The starting design is a 125-residue nanobody set against NPC intracellular cholesterol transporter 2 homolog a-like, a protein from the cat flea, Ctenocephalides felis. Every structure and effect described here comes from computational prediction, and no binding has been measured.

Target sequence: MRLFVVFSYYCALGSSSYKSLQNVSDRNTPLPDSVEVAGCDRLPCSLKRGTDSLTEVKLTLPSDTATLAPYVKAKVGGLTVPYPLPPHLNNACDHLNDGAQCPLKKGDQVTYNLKVPVLQSYPSINLDLMVSLVDDSNESVVCFKIPCKVV

Starting nanobody: QVQLVESGGGSVQAGGSLRLSCAASGSISNIIIYGWFRQAPGKEREGVAALITFLGFNYYANSVKGRFTVSLDNAKNTVYLQMNSLKPEDTALYYCAAAKYDFDRNFLGGYADYWGQGTQVTVSA

Predicted starting complex, target first:
């Protein structure tokens, strides 16, 4: 069973600092059309050590988009820090469904397959995964948060 | 129970360097955050640097960014704070702090599960 997880949340805007979320007091960042976390039937979603967490993100491009990059952060103990993705996962254009490829046009509806490796060495903890897709203009085209626990 | 013991404090001239050490012992396998705080006379304690043990990323206060480096030696269970280009305003009592896997407070806001006793750093002009 898959859980559709669509959260209204705030992302850091216009920041090249991946080290922290800005204190965002307004809702000027677009939500995805849908978020489906594989194997998650209730929150918090379980992140199984030694596996990859798979999330299907459906979005509509707000503008012509030449490049698209995922930025993943984790919030742990009040700290928001980058969650590392390996190089083969750091280009969202390579992970679109149905033959979609960058460049994309404003209004295109695409499905992005987010893969987040969960290392065997990770401790059993609760964390929020914060995900943003950033285009070639350094604008976040979608932001969302997944409450998780590492199992 | 976790114990944190700081060392490496001392007096140094402005522009100098010091390396602080924080030896962690006890039930440390569940520690997910280590950090350094400092408190100057008449000031509130402030967060200086932090690391999350299982991620490869470190956090720094703006006042020390580019000058201080936090690191963890897992083999020795020791957290370091390398302090370069020291200024008189860095003079303070420096504390090591740690938080466990179930920590639900704001670490940078001055909350932690475990605290060291502190080590004095004095930077003269």
């Amino acid at each position: 069973m898959r859980l559709f997880v669509v959260f209204s949340y705030y992302c850091a805007l216009g920041s090249s600092s991946y080290k922290s979320l800005q204190n965002v007091s307004d809702r000027n960042t677009p939500l995805p059309d849908s978020v489906e976390v594989a194997g998650c039937d209730r929150l918090p979603c379980s992140l199984k050590r030694g596996t990859d967490s798979l999330t299907e993100v459906k979005l509509t491009l707000p503008s012509d988009t030449a490049t698209l990059a995922p930025y993943v952060k984790a919030k742990v103990g009040g700290l928001t820090v980058p969650y590392p993705l390996p190089p083969h996962l750091n280009n969202a254009c390579d992970h679109l469904n149905d033959g979609a490829q960058c460049p994309l046009k404003k209004g295109d509806q695409v499905t992005y397959n987010l893969k987040v490796p969960v290392l065997q060495s990770y401790p059993s903890i609760n964390l929020d995964l914060m995900v943003s897709l950033v285009d070639d203009s350094n604008e976040s085209v979608v932001c969302f948060k997944i409450p998780c626990k590492v199992v | 129970q976790v114990q944190l013991v700081e060392s490496g404090g001392g007096s140094v001239q402005a522009g100098g360097s010091l390396r602080l050490s924080c030896a962690a012992s006890g039930s440390i396998s569940n520690i997910i955050i280590y950090g350094w705080f400092r408190q100057a006379p008449g000031k509130e304690r402030e967060g200086v640097a932090a690391l999350i043990t299982f991620l490869g990323f470190n956090y720094y206060a703006n006042s020390v960014k580019g000058r201080f480096t936090v690191s963890l030696d897992n083999a020795k269970n020791t957290v370091y704070l390398q302090m370069n280009s020291l200024k008189p305003e860095d003079t303070a009592l420096y504390y090591c702090a740690a938080a466990k896997y179930d920590f639900d407070r704001n670490f940078l806001g001055g909350y932690a599960d475990y605290w060291g006793q502190g080590t004095q750093v004095t930077v003269s002009a």

Residues are numbered sequentially along each chain, not by an antibody scheme. The nanobody covers a largely hydrophobic site formed by two target segments, Val76 to Tyr83 and Tyr122 to Ile125. From CDR2, Ile52 rests on target Val76, Leu79 and Val81, Phe57 on Val81 and Pro82, Leu55 on Tyr83, and Phe54 on Tyr122, Pro123 and Ile125. From CDR1, Ile32 meets target Ile125, while Ile33 meets Gly77 and Leu79. In CDR3, Phe103 lies against target Gly77, Phe107 makes a backbone-to-backbone hydrogen bond with that glycine, and Leu108 touches Leu79.

Each candidate carries mutations in the nanobody and is compared with the parent, the best design up to that point.

## Candidate 1: positions 52 and 57

With Ile52Tyr + Phe57Tyr, predicted affinity falls sharply, and the model cannot place the nanobody with confidence. Ile52 normally fits against target Val76, Leu79 and Val81, where a large ring with a polar tip may be hard to accommodate. Position 57, over target Val81 and Pro82, gains only a hydroxyl, but the two effects cannot be separated.

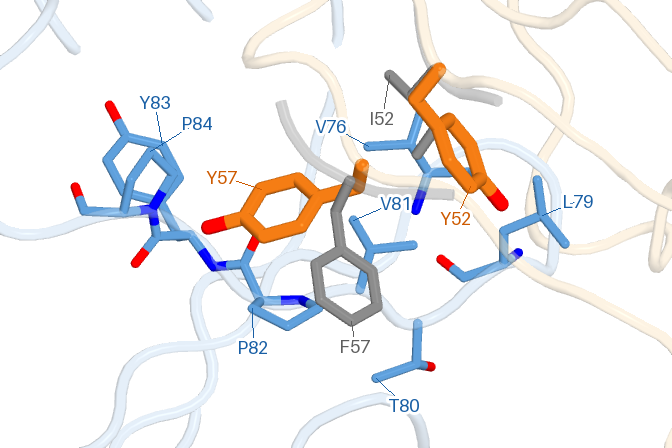
Ile52Tyr + Phe57Tyr laid onto the parent's pose near target Val76, Leu79, Val81 and Pro82, with old side chains gray, new ones orange and target residues blue. Dashes in these pictures mark polar contacts in a single prediction; some don't hold up in repeat predictions, and the text doesn't count them.

## Candidate 2: position 106

Asn106Tyr is expected to reduce affinity greatly. Asn106 only grazes target Gly77 and Gly78, and the mutant has no reliable pose, so contacts explain little. Possibly the ring disturbs the CDR3 backbone next door, where Phe107 bonds to the target.

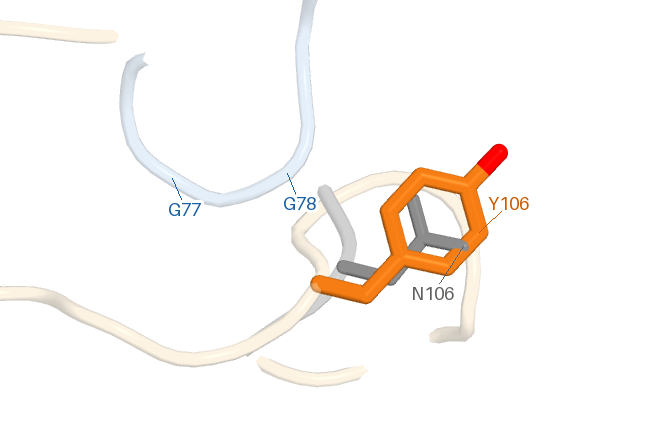
Asn106Tyr beside target Gly77 and Gly78.

## Candidate 3: positions 54 and 57

Phe54Ser + Phe57Leu is predicted to be very harmful, leaving the binding mode uncertain. Both CDR2 rings go at once, Phe54 from target Tyr122, Pro123 and Ile125, and Phe57 from Val81 and Pro82. Leucine keeps some hydrophobic bulk, but serine offers almost none, so lost coverage is a plausible cause.

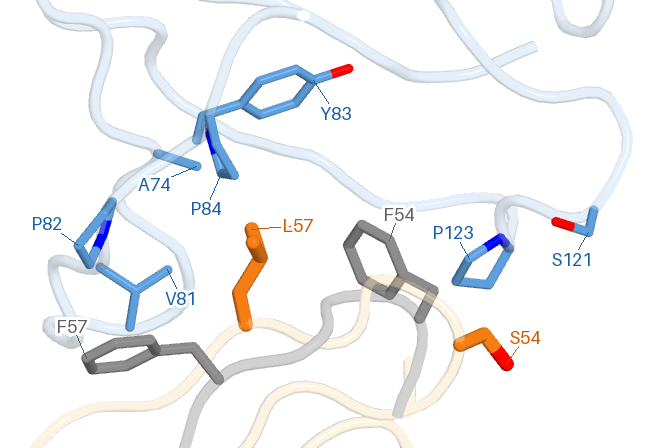
Phe54Ser + Phe57Leu with target Val81, Pro82, Tyr83 and Pro123.

## Candidate 4: position 105

Arg105Ile brings a steep fall in predicted affinity. No dependable complex emerges, and the arginine's faint contact with target Gly77 and Gly78 does not explain why. A beta-branched hydrophobe may simply suit this loop position poorly.

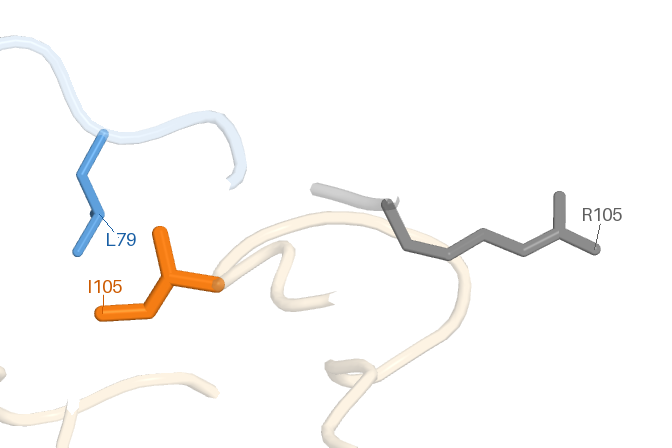
Arg105Ile laid onto the parent's pose, with target Leu79.

## Candidate 5: positions 33 and 106

For Ile33Val + Asn106Ile, predicted affinity again falls a long way, and the docking is unresolved. Valine shortens a side chain that reaches target Gly77 and Leu79, while isoleucine replaces the polar amide near Gly77 and Gly78. Either could be responsible, although position 106 has now fared badly with two bulkier, less polar residues.

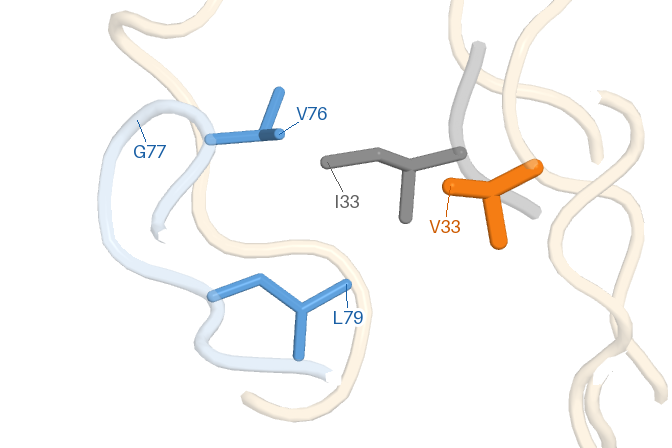
Ile33Val near target Val76, Gly77 and Leu79.

## Candidate 6: positions 33 and 57

Ile33Tyr + Phe57Tyr is expected to reduce affinity severely, with no trustworthy pose to inspect. A tyrosine may crowd the spot where Ile33 meets target Gly77 and Leu79. However, this pair shares Phe57Tyr with candidate 1, so the added hydroxyl near target Val81 and Pro82 is also a suspect.

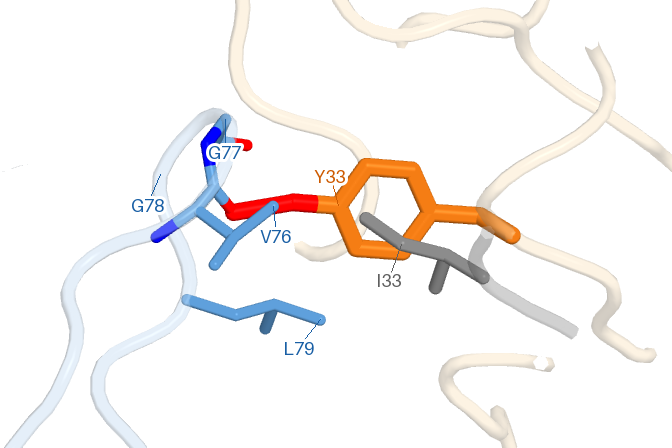
Ile33Tyr alongside target Val76, Gly77, Gly78 and Leu79.

## Candidate 7: positions 54 and 101

The pair Phe54Pro + Tyr101Asn is predicted to be highly harmful. The model settles on no clear arrangement. Proline removes the ring that covers target Tyr122, Pro123 and Ile125 and also constrains the CDR2 backbone. That seems a likelier cause than losing Tyr101, which just brushes target Ser124 and Ile125, though neither is tested alone.

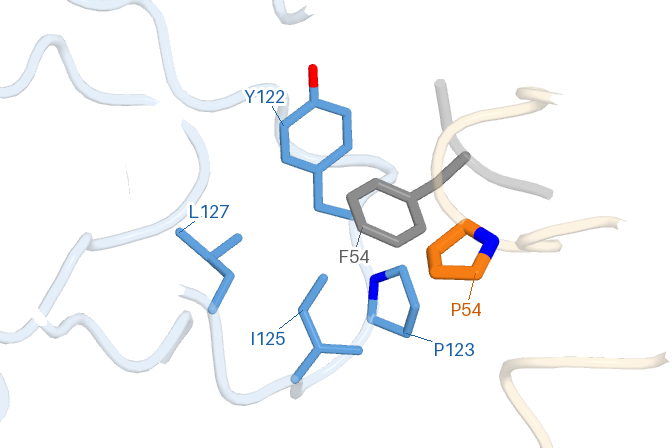
Phe54Pro facing target Tyr122, Pro123, Ile125 and Leu127.

## Candidate 8: positions 52 and 54

Predicted affinity falls heavily with Ile52Leu + Phe54Ile, and the pose becomes unreliable. Both positions stay hydrophobic, but the branching changes against target Val76, Leu79 and Val81, and the flat ring over Tyr122, Pro123 and Ile125 disappears. Shape apparently matters at one or both sites.

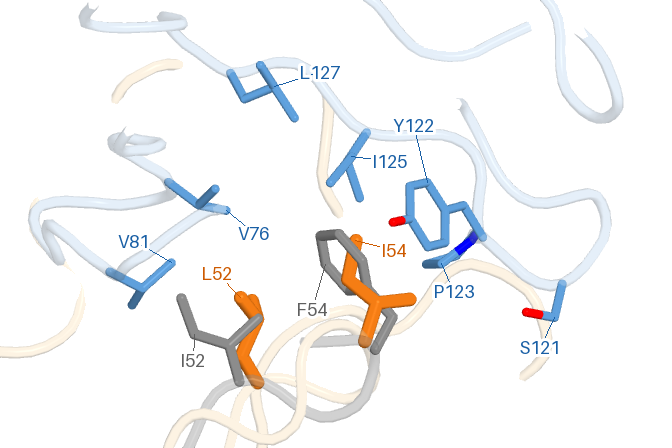
Ile52Leu + Phe54Ile among target Val76, Val81, Tyr122, Pro123 and Ile125.

## Candidate 9: positions 57 and 101

Phe57Asn + Tyr101Met is expected to enhance affinity. Where Phe57 lay on target Val81 and Pro82, Asn57 keeps the proline contact and adds a hydrogen bond to its backbone. A small amide suits such a spot, since even a hydrophobic stretch can expose polar main-chain atoms. Met101 stays peripheral, skimming target Pro123 and Ser124, and the nanobody's Tyr59 now reaches target Leu79. The hydrogen bond is an attractive explanation, but the gain belongs to the pair, and both mutations enter the new parent.

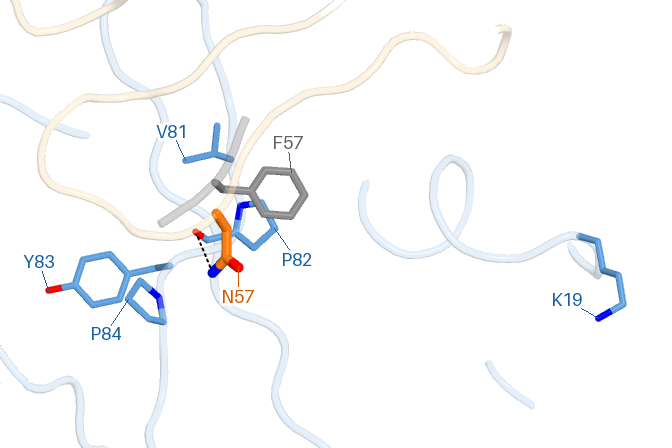
Phe57Asn next to target Val81, Pro82, Tyr83 and Pro84.

## Candidate 10: positions 58 and 105

Asn58Thr + Arg105Lys is predicted to be strongly harmful. Thr58 gives up asparagine's slight contact with target Val81 and Pro82, while Lys105 stays as loosely associated with Gly77 and Gly78 as arginine was. The larger changes lie elsewhere. The nanobody's Ala50, Leu55 and Asn57 lose their packing on target Leu79, Val81 and Pro82, respectively, although Ile32 picks up target Pro123 and Asn57 picks up Val81. This suggests that conservative changes at the rim can shift how CDR2 sits.

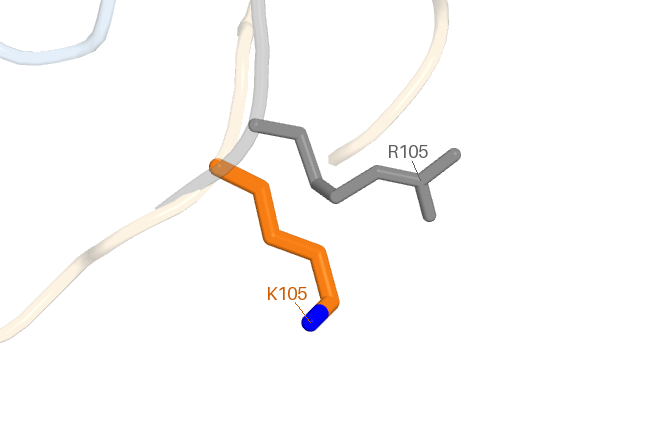
Arg105Lys, with no target residue close enough to be drawn.

## Candidate 11: positions 107 and 108

Phe107Met + Leu108Phe produces a large fall in predicted affinity, and no well-defined complex. In the parent, Phe107 bonds to target Gly77 and Leu108 touches Leu79. Methionine could make the same main-chain bond, so the ring may serve to hold the loop in position, or the two new side chains may fit poorly together.

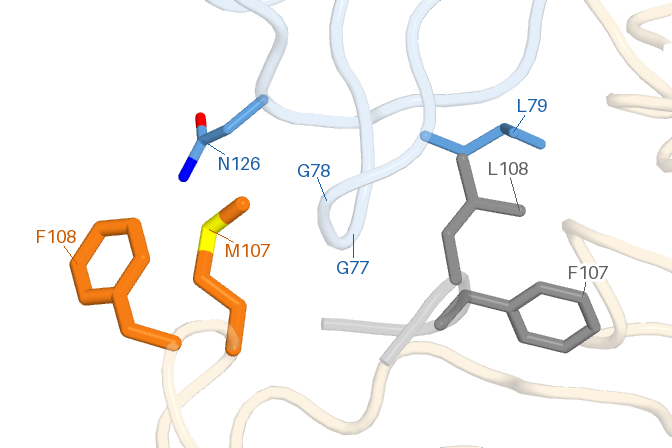
Phe107Met + Leu108Phe laid onto the parent's pose near target Gly77, Gly78 and Leu79.

## Candidate 12: positions 54 and 105

Combining Phe54Pro + Arg105Ile is expected to reduce affinity drastically. The nanobody's placement is again in doubt. Phe54 in this parent covers target Leu127 as well as Tyr122, Pro123 and Ile125, a spread that proline can hardly match. Arg105 has little target contact to lose, but its replacement by isoleucine was already damaging alone.

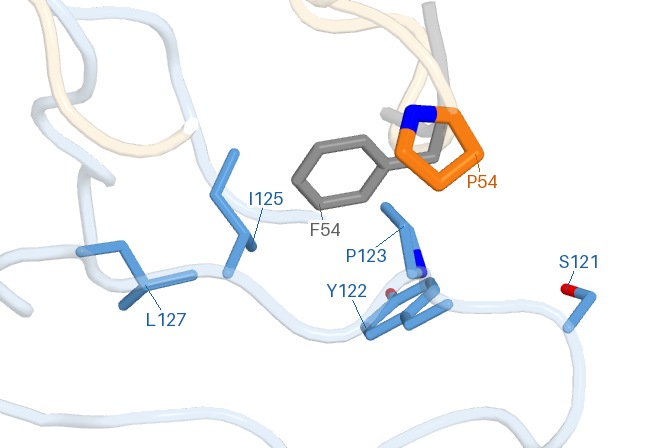
Phe54Pro laid onto the parent's pose by target Tyr122, Pro123, Ile125 and Leu127.

## Candidate 13: positions 57 and 108

With Asn57Phe + Leu108Tyr, predicted affinity falls far below the parent's, without a credible pose. Phenylalanine cannot supply an amide for the backbone of target Pro82, and tyrosine brings a hydroxyl to the nonpolar contact with Leu79. The starting design docks with Phe57, so that reversion alone may not explain so large a loss.

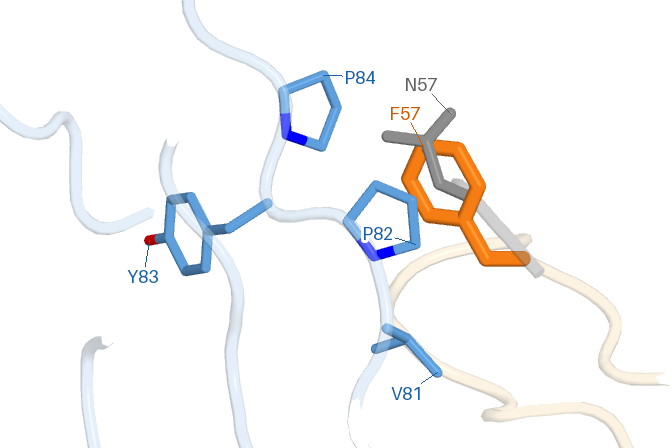
Asn57Phe over target Val81, Pro82, Tyr83 and Pro84.

## Candidate 14: positions 59 and 108

Predicted affinity rises with Tyr59Thr + Leu108Phe. Tyr59 touched only target Leu79, whereas Thr59 meets both Leu79 and Val81 and hydrogen bonds to the backbone of Thr80. Threonine's methyl and hydroxyl suit a strand that offers both aliphatic side chains and main-chain partners. Phe108 keeps leucine's contact with target Leu79. Nearby, the nanobody's Phe107 gains Leu79 as Ile52 loses it, and Asn57 gains Val81.

Both mutations are carried forward. Phe108 is evidently acceptable here, which casts suspicion on Phe107Met in candidate 11, though the backgrounds differ.

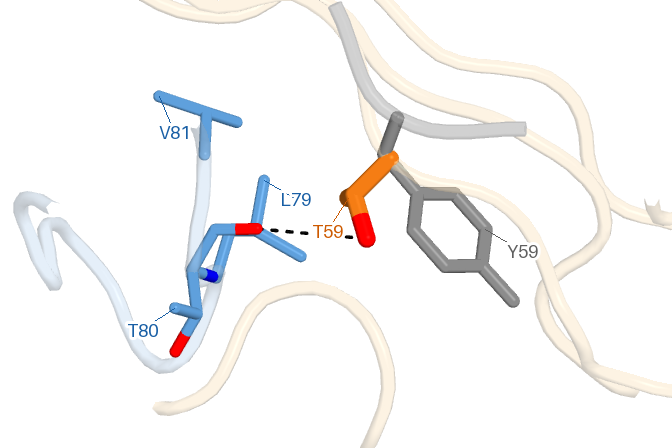
Tyr59Thr against target Leu79, Thr80 and Val81.

## Candidate 15: position 58

Asn58Ser is predicted to be helpful, and it joins the parent. Serine, like asparagine, makes only glancing contact with target Val81 and Pro82, so the contacts do not account for the gain. A small, unbranched residue might help neighboring Asn57 and Thr59 settle, which would also fit the poor showing of the pair containing Thr58.

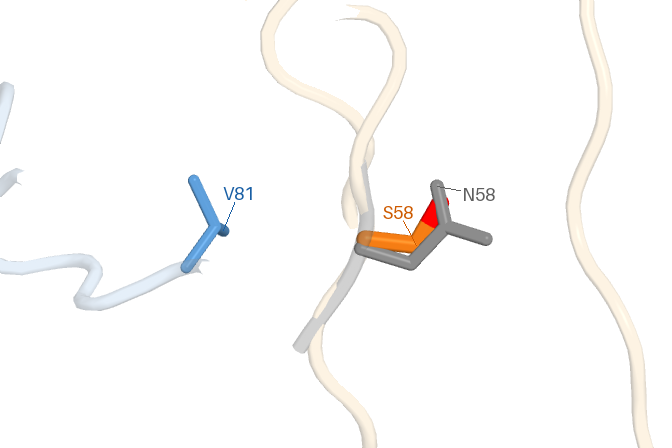
Asn58Ser near target Val81.

## Candidate 16: position 59

The reversion Thr59Tyr is expected to reduce affinity. Tyrosine retains target Leu79 but loses Val81. The nanobody's Ala50 also leaves target Leu79 and Leu55 leaves Pro84, while Ile32 gains Ile125. This single change shows that threonine is preferred in this background, probably because it fits closer to the strand. The Thr80 hydrogen bond is not evident in the current parent, so packing is the safer explanation.

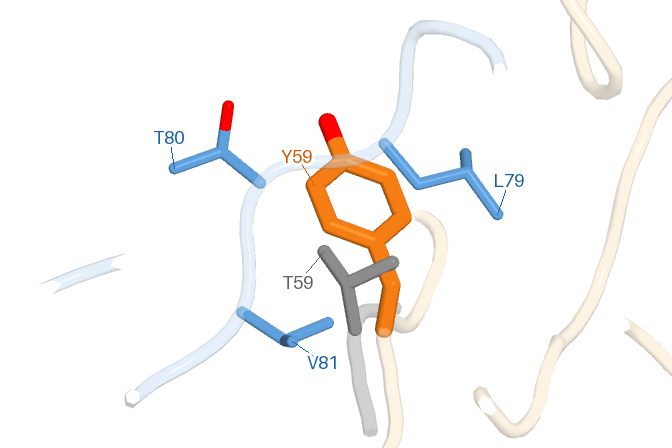
Thr59Tyr beside target Leu79, Thr80 and Val81.

## Candidate 17: position 52

With Ile52Met, predicted affinity falls. Ile52 in the current parent once more touches target Val76, Leu79 and Val81, whereas methionine keeps the valines and misses the leucine. Isoleucine's compact branch appears to fill this space better than a flexible chain, consistent with the poor results for pairs containing Leu52 or Tyr52.

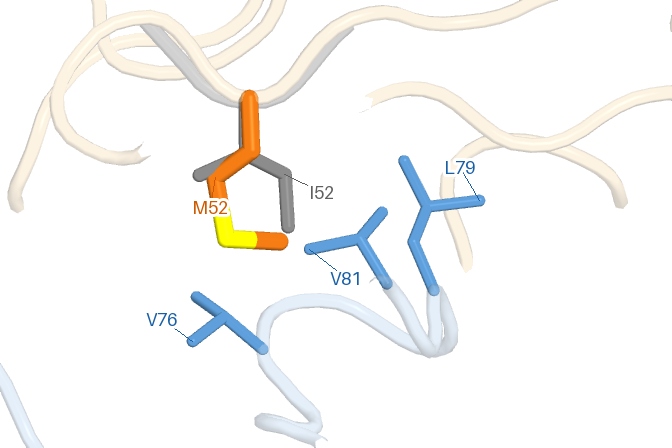
Ile52Met with target Val76, Leu79 and Val81.

## The resulting design and what the target wants

The best design overall is candidate 15, carrying Phe57Asn + Asn58Ser + Tyr59Thr + Tyr101Met + Leu108Phe. Its predicted affinity is far above that of the start, and its interface is modelled with confidence.

Final nanobody: QVQLVESGGGSVQAGGSLRLSCAASGSISNIIIYGWFRQAPGKEREGVAALITFLGNSTYANSVKGRFTVSLDNAKNTVYLQMNSLKPEDTALYYCAAAKMDFDRNFFGGYADYWGQGTQVTVSA

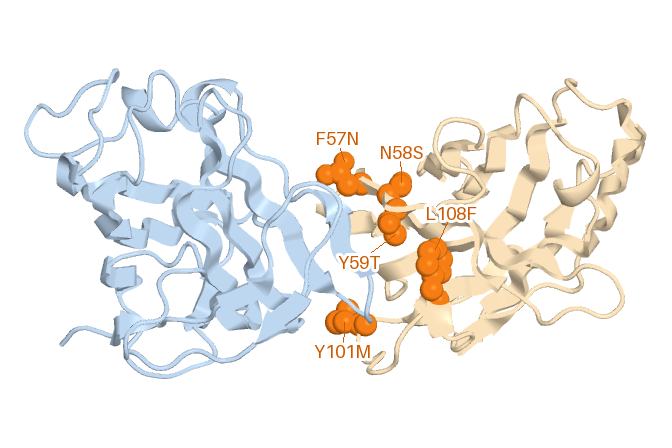
The whole final complex, with the target pale blue, the nanobody pale orange and side chains that differ from the start as orange spheres.

The predictions favor close hydrophobic packing around target Leu79, supplied by the nanobody's Ile33, Ala50, Ile52, Thr59, Phe107 and Phe108. Position 52 does best as isoleucine, which also reaches target Val76 and Val81. Phenylalanine appears preferred at 54, spanning target Tyr122, Pro123, Ile125 and Leu127, although every replacement came with a second mutation. Leu55 covers target Tyr83, Pro84 and Tyr122, and Met101 rests on Pro123.

Along target Val81 and Pro82, the predictions favor small polar residues: Asn57 bonding to the proline backbone, serine at 58, and Thr59 packing on the strand. At target Gly77, they favor keeping Phe103 and the main-chain bond from Phe107.

They argue against restoring tyrosine at 59, reshaping Ile52, removing the ring at 54, or placing bulky hydrophobic residues at 105 and 106. Those last two positions hardly meet the target, yet a single mutation at either is enough to make predicted affinity fall sharply.